# A nanobody against a carrier domain from Budviciaceae

The site on this target, a carrier domain-containing protein from Budviciaceae, posed a mixed chemical problem. Greasy side chains lay beside acidic ones, so a binder had to cover nonpolar surface without stranding charged groups away from water. Every effect on binding described here was a computational judgement of a predicted structure, and neither structures nor outcomes were measured.

The target sequence: MDYLQQSKTILSGCLSVPVDRIEADSTLEGLKPGLDSVTFASIMMEVERRVKKEVPAAEWLDLETAADLARILERHGRE

The starting nanobody: QVQLVESGGGLVQAGGSLRLSCAASGRTSRIKVTGWFRQAPGKEREFVAAINLSGGITYYADSVKGRFTISRDNAKNTVYLQMNSLKPEDTAVYYCAAGRWGVGPLNEDWYKYWGQGTQVTVSS

Predicted starting complex, target first:
Amino acid sequence: MDYLQQSKTILSGCLSVPVDRIEADSTLEGLKPGLDSVTFASIMMEVERRVKKEVPAAEWLDLETAADLARILERHGRE
Amino acid sequence: QVQLVESGGGLVQAGGSLRLSCAASGRTSRIKVTGWFRQAPGKEREFVAAINLSGGITYYADSVKGRFTISRDNAKNTVYLQMNSLKPEDTAVYYCAAGRWGVGPLNEDWYKYWGQGTQVTVSS
Repeated sequence: MDYLQQSKTILSGCLSVPVDRIEADSTLEGLKPGLDSVTFASIMMEVERRVKKEVPAAEWLDLETAADLARILERHGRE
Repeated sequence: QVQLVESGGGLVQAGGSLRLSCAASGRTSRIKVTGWFRQAPGKEREFVAAINLSGGITYYADSVKGRFTISRDNAKNTVYLQMNSLKPEDTAVYYCAAGRWGVGPLNEDWYKYWGQGTQVTVSS
């Protein structure tokens, strides 16, 4: 399972950014300046829909990049 | 890194008023919400009030609605809690907290940065 590709797919959909412009070190706020709480919540919902559980707040607070989101997916993901 | 410093606590008679301040410094652009929590001796810390810093939306615990008002001064990076009609049950250490993303303003788990606390004591 390619968690980085899943991360890029989620970010592409939620932020309305072409997937091919997203790199592992791309930051969420760099991809979408002025990222608001509604848009961030949509990312959370899509991740939690895929892993089928709530992800603890602490992991979201440390999130910066597409790679960070991939690590959340991997830590909580189902195979 | 964000630092938060509370001030304005003290001793006040029931029915009185206090104004708490929370001054933020450091990388304050990362703060999307500022909240106040309080902890009385022997009790769990509880939510009091919060303000979303982009839209100014405010949230209050039912126990303080109509008596407390949260506000901000963006030029000073300071959030205030005006506490009116104080009751002995408002006695607690009051903590200022700052949250990233703006999610879960009532939930302390969504607040990354915390002040040291300021004591508020309301006497009968």

Numbering runs sequentially along each chain and follows no antibody scheme. At the start, the binder's CDR3 loop supplied most of the modelled interface, while R30 in CDR1 formed a salt bridge with target E64. Each mutant was made from the best design so far, called the working design, and compared with it.

## CDR3 and the target surface around L61

The first mutant was R100N. Binder R100 had formed a salt bridge with target E64 and hydrogen bonds to the backbone of target L61 and L63. The predicted outcome for engagement of the target was a large loss. No reliable bound arrangement emerged, so new contacts could not be read. Asparagine can donate hydrogen bonds, but it probably lacked the reach and charge this position needed.

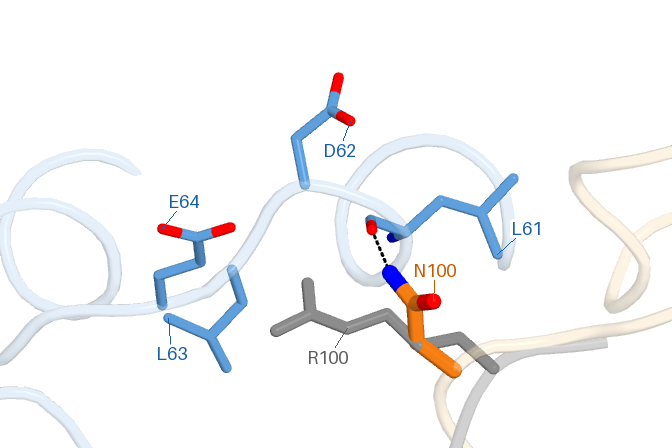
R100N beside target L61, D62, L63 and E64, with the old side chain gray, the new one orange and target residues blue. Only one of the repeated predictions is pictured each time, with dashes for its possible hydrogen bonds; the description keeps to bonds found in a majority of the models.

D109Y changed a binder aspartate that had only grazed target A57 and L61. It yielded a binder predicted to grip the target far less firmly than the working design, and the complex could not be modelled with confidence. Such faint contacts did not explain the result, although the aspartate may have helped to shape the loop.

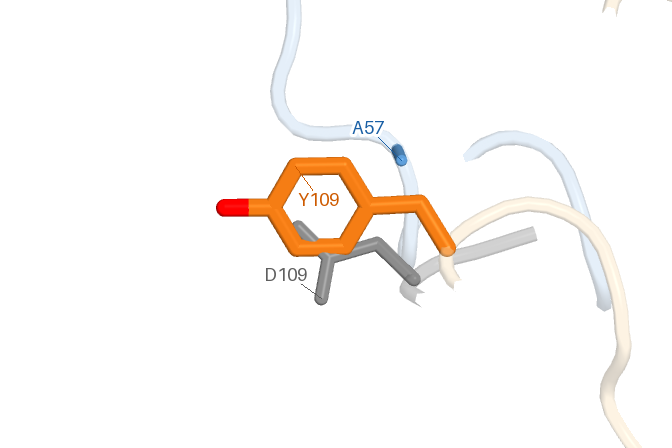
D109Y, shown with target A57.

R100Y returned to the arginine that bridged to target E64 and bonded to the nearby backbone. This mutation was predicted to worsen binding greatly, and its placement on the target was uncertain. Tyrosine is large and carries a hydroxyl, but a stiff, neutral ring was presumably a poor substitute for a flexible, positively charged side chain.

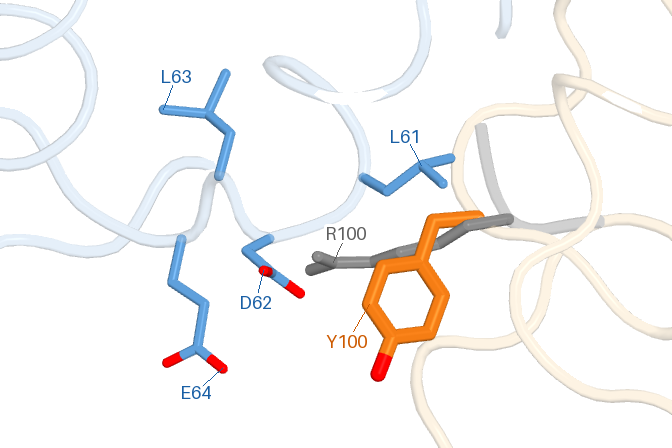
R100Y, shown with target L61 through E64.

W101M replaced a binder tryptophan that had rested against target E29, L35 and F40 and hydrogen-bonded to the backbone of target W60. Benchmarked against the working design, it ranked far lower for predicted binding. No trustworthy complex was obtained. Methionine kept the greasy character but gave up the broad ring and its NH donor, either of which might have mattered.

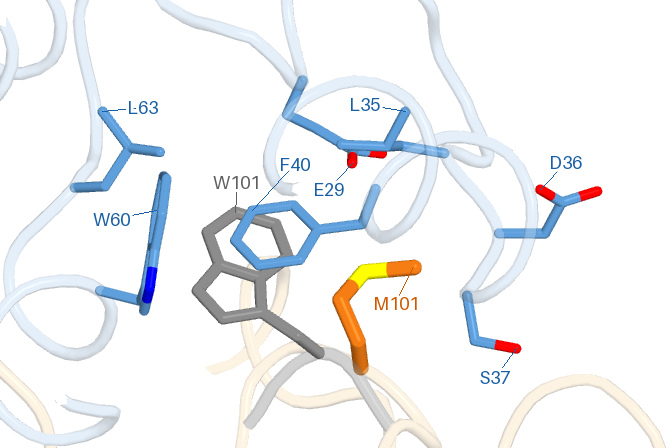
W101M among target residues including E29, L35, F40 and W60.

Y111R altered a binder tyrosine that had made only glancing contact with target L61. What it did to predicted binding was weaken it severely, leaving no dependable bound model. The contacts offered little explanation, though the ring may have supported CDR3 from within. Evidently, extra positive charge was not automatically welcome near this acidic target.

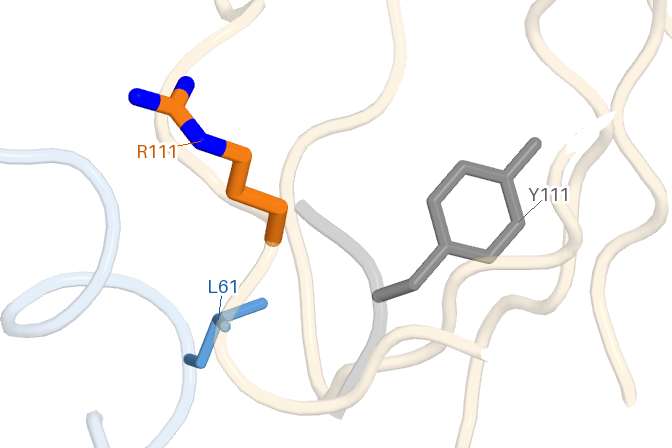
Y111R, shown with target L61.

G99N added a side chain at a binder position that had no persistent contact with the target. Put simply, it made the binder stick more tightly in the prediction, and it joined the working design.

N99 had no lasting target contact either, but other binder residues changed theirs. R30 gained a salt bridge with target E29, K32 hydrogen-bonded to the backbone of target L35, and the backbone of W101 bonded to target S37. Meanwhile, W101 stopped packing against target E29, and W110 against target L61. Because glycine is unusually flexible, replacing it may have settled the loop in a more suitable shape.

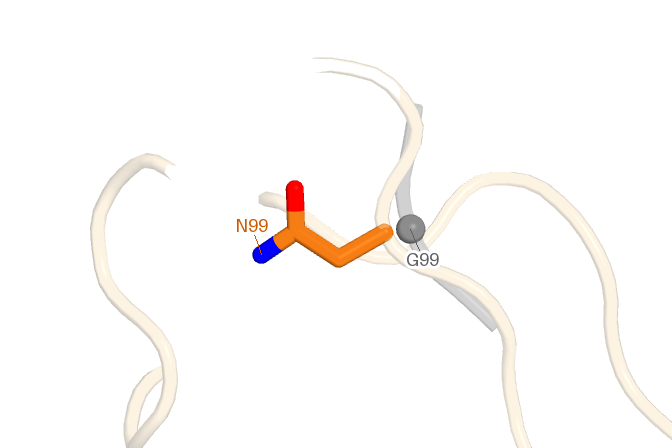
G99N, with no target residue near enough to be drawn.

## The hydrophobic patch around F40

W110Y reduced the size of a binder ring that had covered target F40, M44, A57 and W60. The predicted outcome for engagement was essentially no change, and the working design kept tryptophan.

Y110 held on to target M44 and A57 but not F40 or W60. Elsewhere, binder V103 lost target F40, while binder W101 regained target E29 and lost its backbone bond to target S37. The remaining aromatic cover was apparently enough, a reminder that fewer contacts need not mean a poorer prediction.

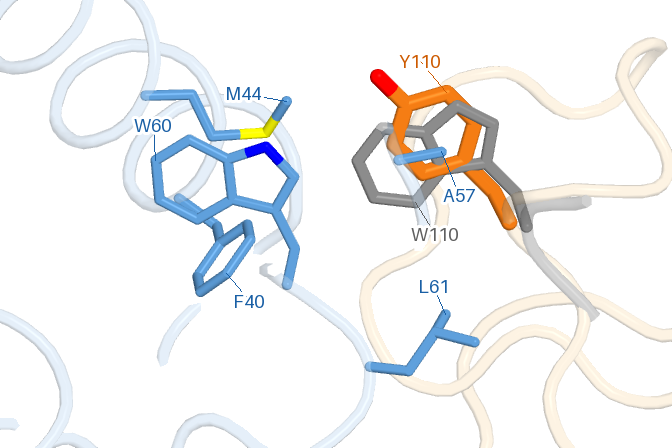
W110Y, shown with target F40, M44, A57, W60 and L61.

W101F likewise put a smaller ring in place of tryptophan. Binder W101 had packed against target L35 and F40, bonded to the backbone of target W60, and used its own backbone to bond to target S37. The mutation yielded a binder expected to grip far less firmly.

F101 retained only the packing against target F40, and binder K32 lost its bond to target L35. Aromatic character alone seemed insufficient, perhaps because phenylalanine covers less surface and has no side-chain donor.

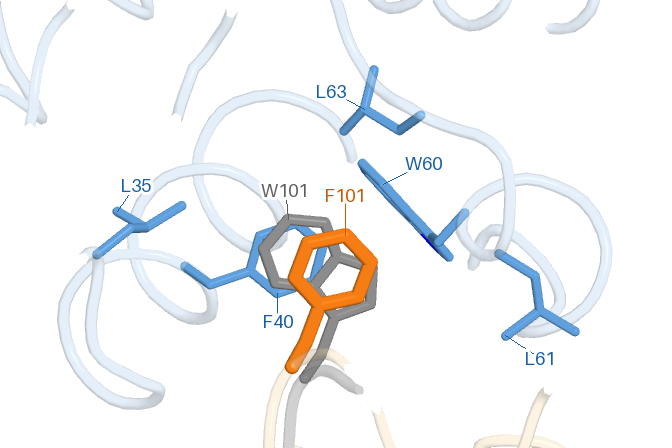
W101F, shown with target L35, F40, W60, L61 and L63.

## The rim of the site, at D62 and S37

K112R exchanged one positive side chain for another. Binder K112 had lain against target L61 and formed a salt bridge with target D62. The exchange improved predicted binding and was carried forward.

R112 preserved both interactions and also packed against D62. Arginine ends in a broad, flat guanidinium group, which plausibly met the aspartate over more surface than the small amino group of lysine could.

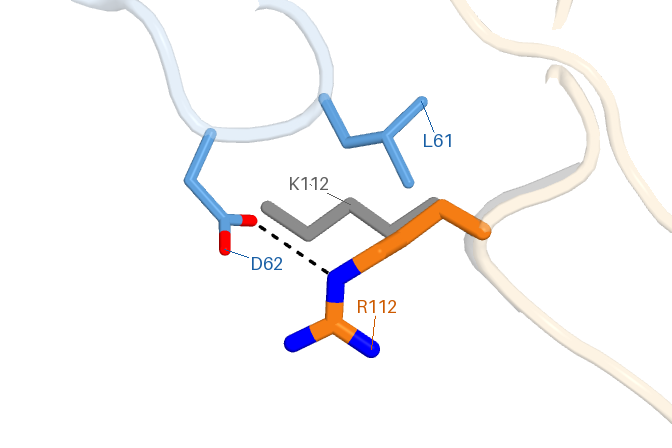
K112R beside target L61 and D62.

N52R lay in the binder's CDR2, where asparagine had made no consistent target contact. Benchmarked against the working design, this mutant ranked higher for predicted binding, so the working design now carried G99N, K112R and N52R.

R52 merely brushed target S37, but binder R30 gained packing against target E29, and binder W101 against target L63. A small shift in fit or a general attraction to the acidic target might have contributed. The direct contact was too faint to settle the matter.

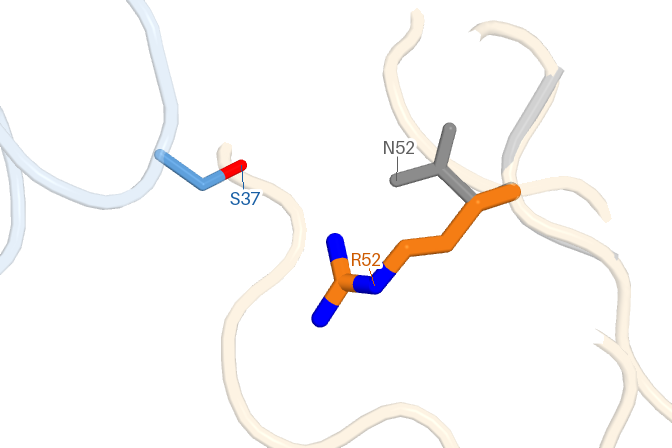
N52R, shown with target S37.

R112N replaced the binder arginine that had packed against target L61 and D62 and paired with the charge of D62. Its predicted effect was to weaken binding, and R112 stayed.

N112 made a hydrogen bond to the backbone of target L61 but lost the packing and the salt bridge. Taken with the lysine result, this suggested that the position benefited from a long, positive side chain, for which a short neutral one could not compensate.

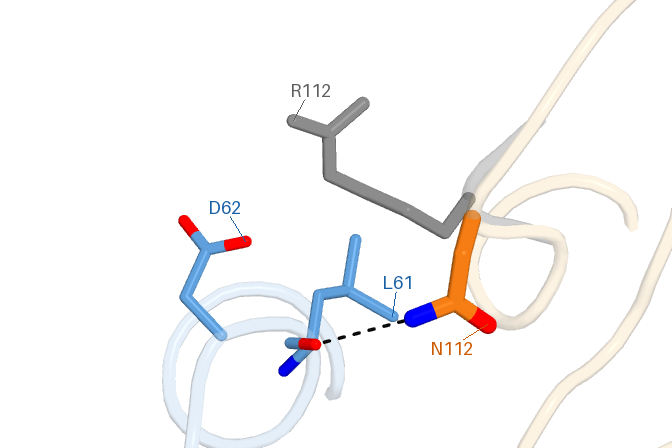
R112N beside target L61 and D62.

## The CDR3 stretch from 100 to 102

R100T was made when binder R100 bridged to target E64 and bonded to the backbone of target L63. Put simply, the mutant was expected to stick less tightly than the working design.

T100 only skimmed target L61. Binder R30 also lost its bridge to target E64, K32 its bond to target L35, and R112 its packing against target D62. R100 therefore seemed to steady contacts beyond its own. The drop was milder than with asparagine or tyrosine, but those were tested in the starting design, so the substitutes could not be ranked directly.

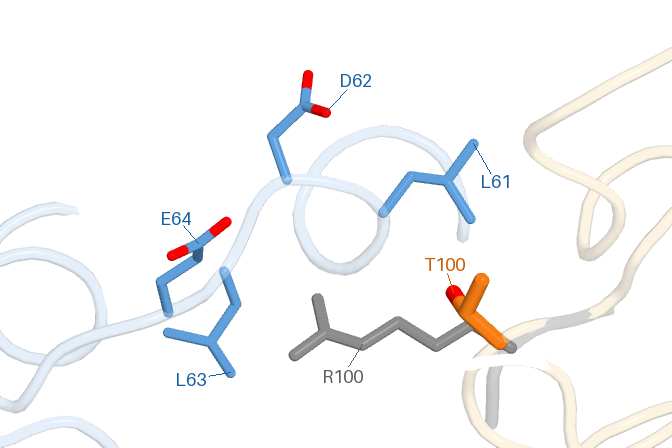
R100T, shown with target L61 through E64.

W101I changed a tryptophan that by then packed against target L35, F40, W60 and L63, while still hydrogen-bonding to target S37 and the W60 backbone. The predicted outcome for engagement was a steep loss, with no convincing bound arrangement. Isoleucine is strongly hydrophobic, but its compact, branched side chain probably could not span this surface, and it offered no donor.

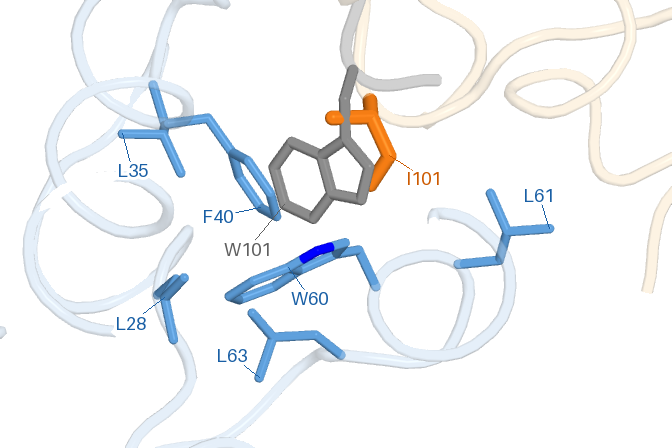
W101I among target L28, L35, F40, W60, L61 and L63.

G102D placed an acid where binder glycine had lightly touched target S37. It yielded a binder predicted to grip the target much less firmly.

D102 still just touched S37, but binder R30 lost its packing against target E29, and K32 its bond to target L35. The side chain may have distorted the loop, or its charge may have been repelled by nearby target acids such as D36. This mutant could not separate those explanations.

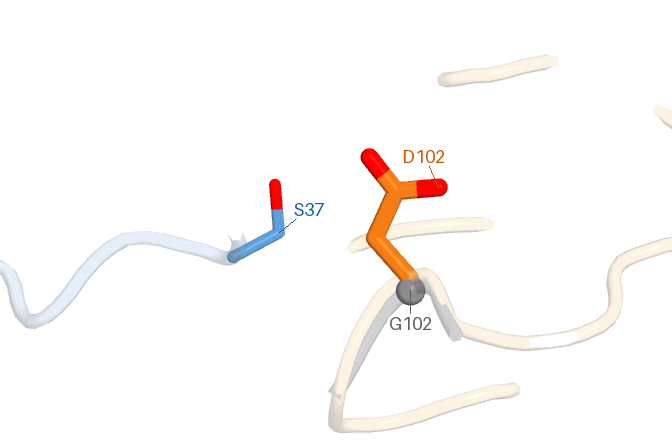
G102D, shown with target S37.

W101Y offered both a ring and a donor in place of the tryptophan that contacted target L35, S37, F40, W60 and L63. It was predicted to worsen binding sharply.

Y101 packed against target L35 and F40 and bonded to the backbone of target L63, but lost the S37 and W60 interactions. Binder R30 and R112 also lost packing against target E29 and D62, respectively. Together, the substitutions here suggested that the site suited tryptophan's particular shape and donor position.

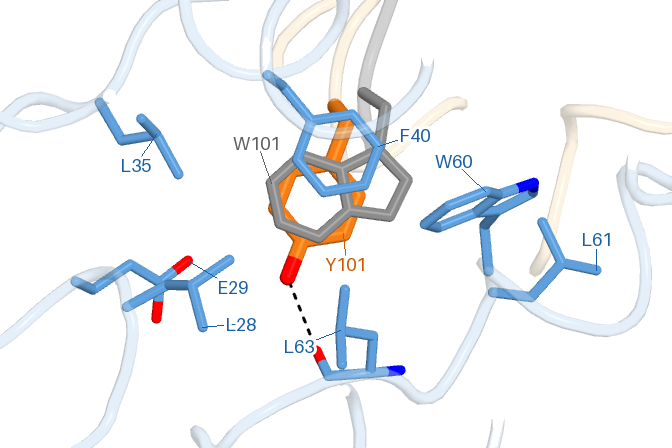
W101Y among target residues including L35, F40, W60 and L63.

R100D reversed the charge of the binder residue that had paired with target E64 and bonded to the L63 backbone. Against the working design, it ranked far lower for predicted binding and could not be docked with confidence. Aspartate would likely repel E64 and could not donate to the backbone. Like the other replacements here, it lacked arginine's positive charge.

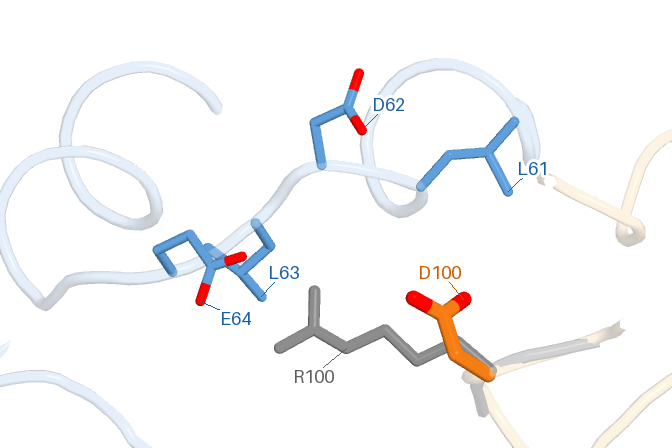
R100D laid onto the earlier design's pose, with target L61 through E64.

## The assembled interface

The best design overall combined N52R, G99N and K112R. It ranked far above the starting nanobody for predicted binding, and its interface was modelled with confidence.

Its sequence: QVQLVESGGGLVQAGGSLRLSCAASGRTSRIKVTGWFRQAPGKEREFVAAIRLSGGITYYADSVKGRFTISRDNAKNTVYLQMNSLKPEDTAVYYCAANRWGVGPLNEDWYRYWGQGTQVTVSS

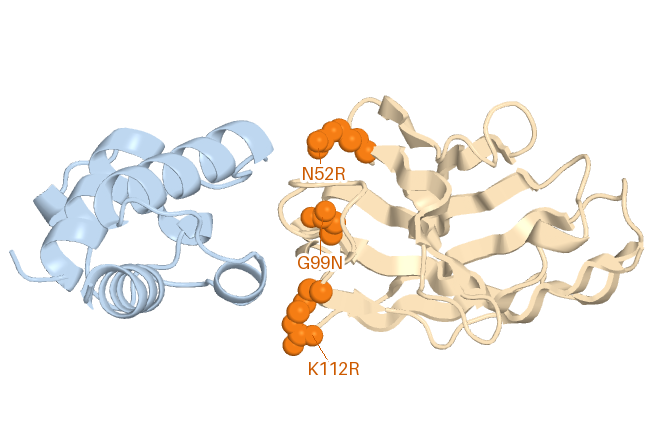
The final complex, with the target pale blue, the binder pale orange and side chains that differ from the start as orange spheres.

The predictions favored a hydrophobic centre ringed by positive side chains. At the centre, they called for tryptophan at binder position 101, covering target L35, F40, W60 and L63 and bonding to the W60 backbone. Binder V103 and W110 extended the cover over target F40 and M44, with tyrosine an acceptable alternative at 110.

Around the rim, they favored arginine at binder position 100 for target E64 and at 112 for target D62. Binder R30 paired with target E29 and E64, and K32 met target L35 and D36, although neither was mutated. Asparagine at binder position 99 and arginine at 52 also helped, probably indirectly.

The predictions argued against smaller side chains at binder position 101, loss of positive charge at 100 or 112, and aspartate at 102. They also favored keeping binder D109 and Y111, which hardly touched the target yet did not tolerate the replacements tried.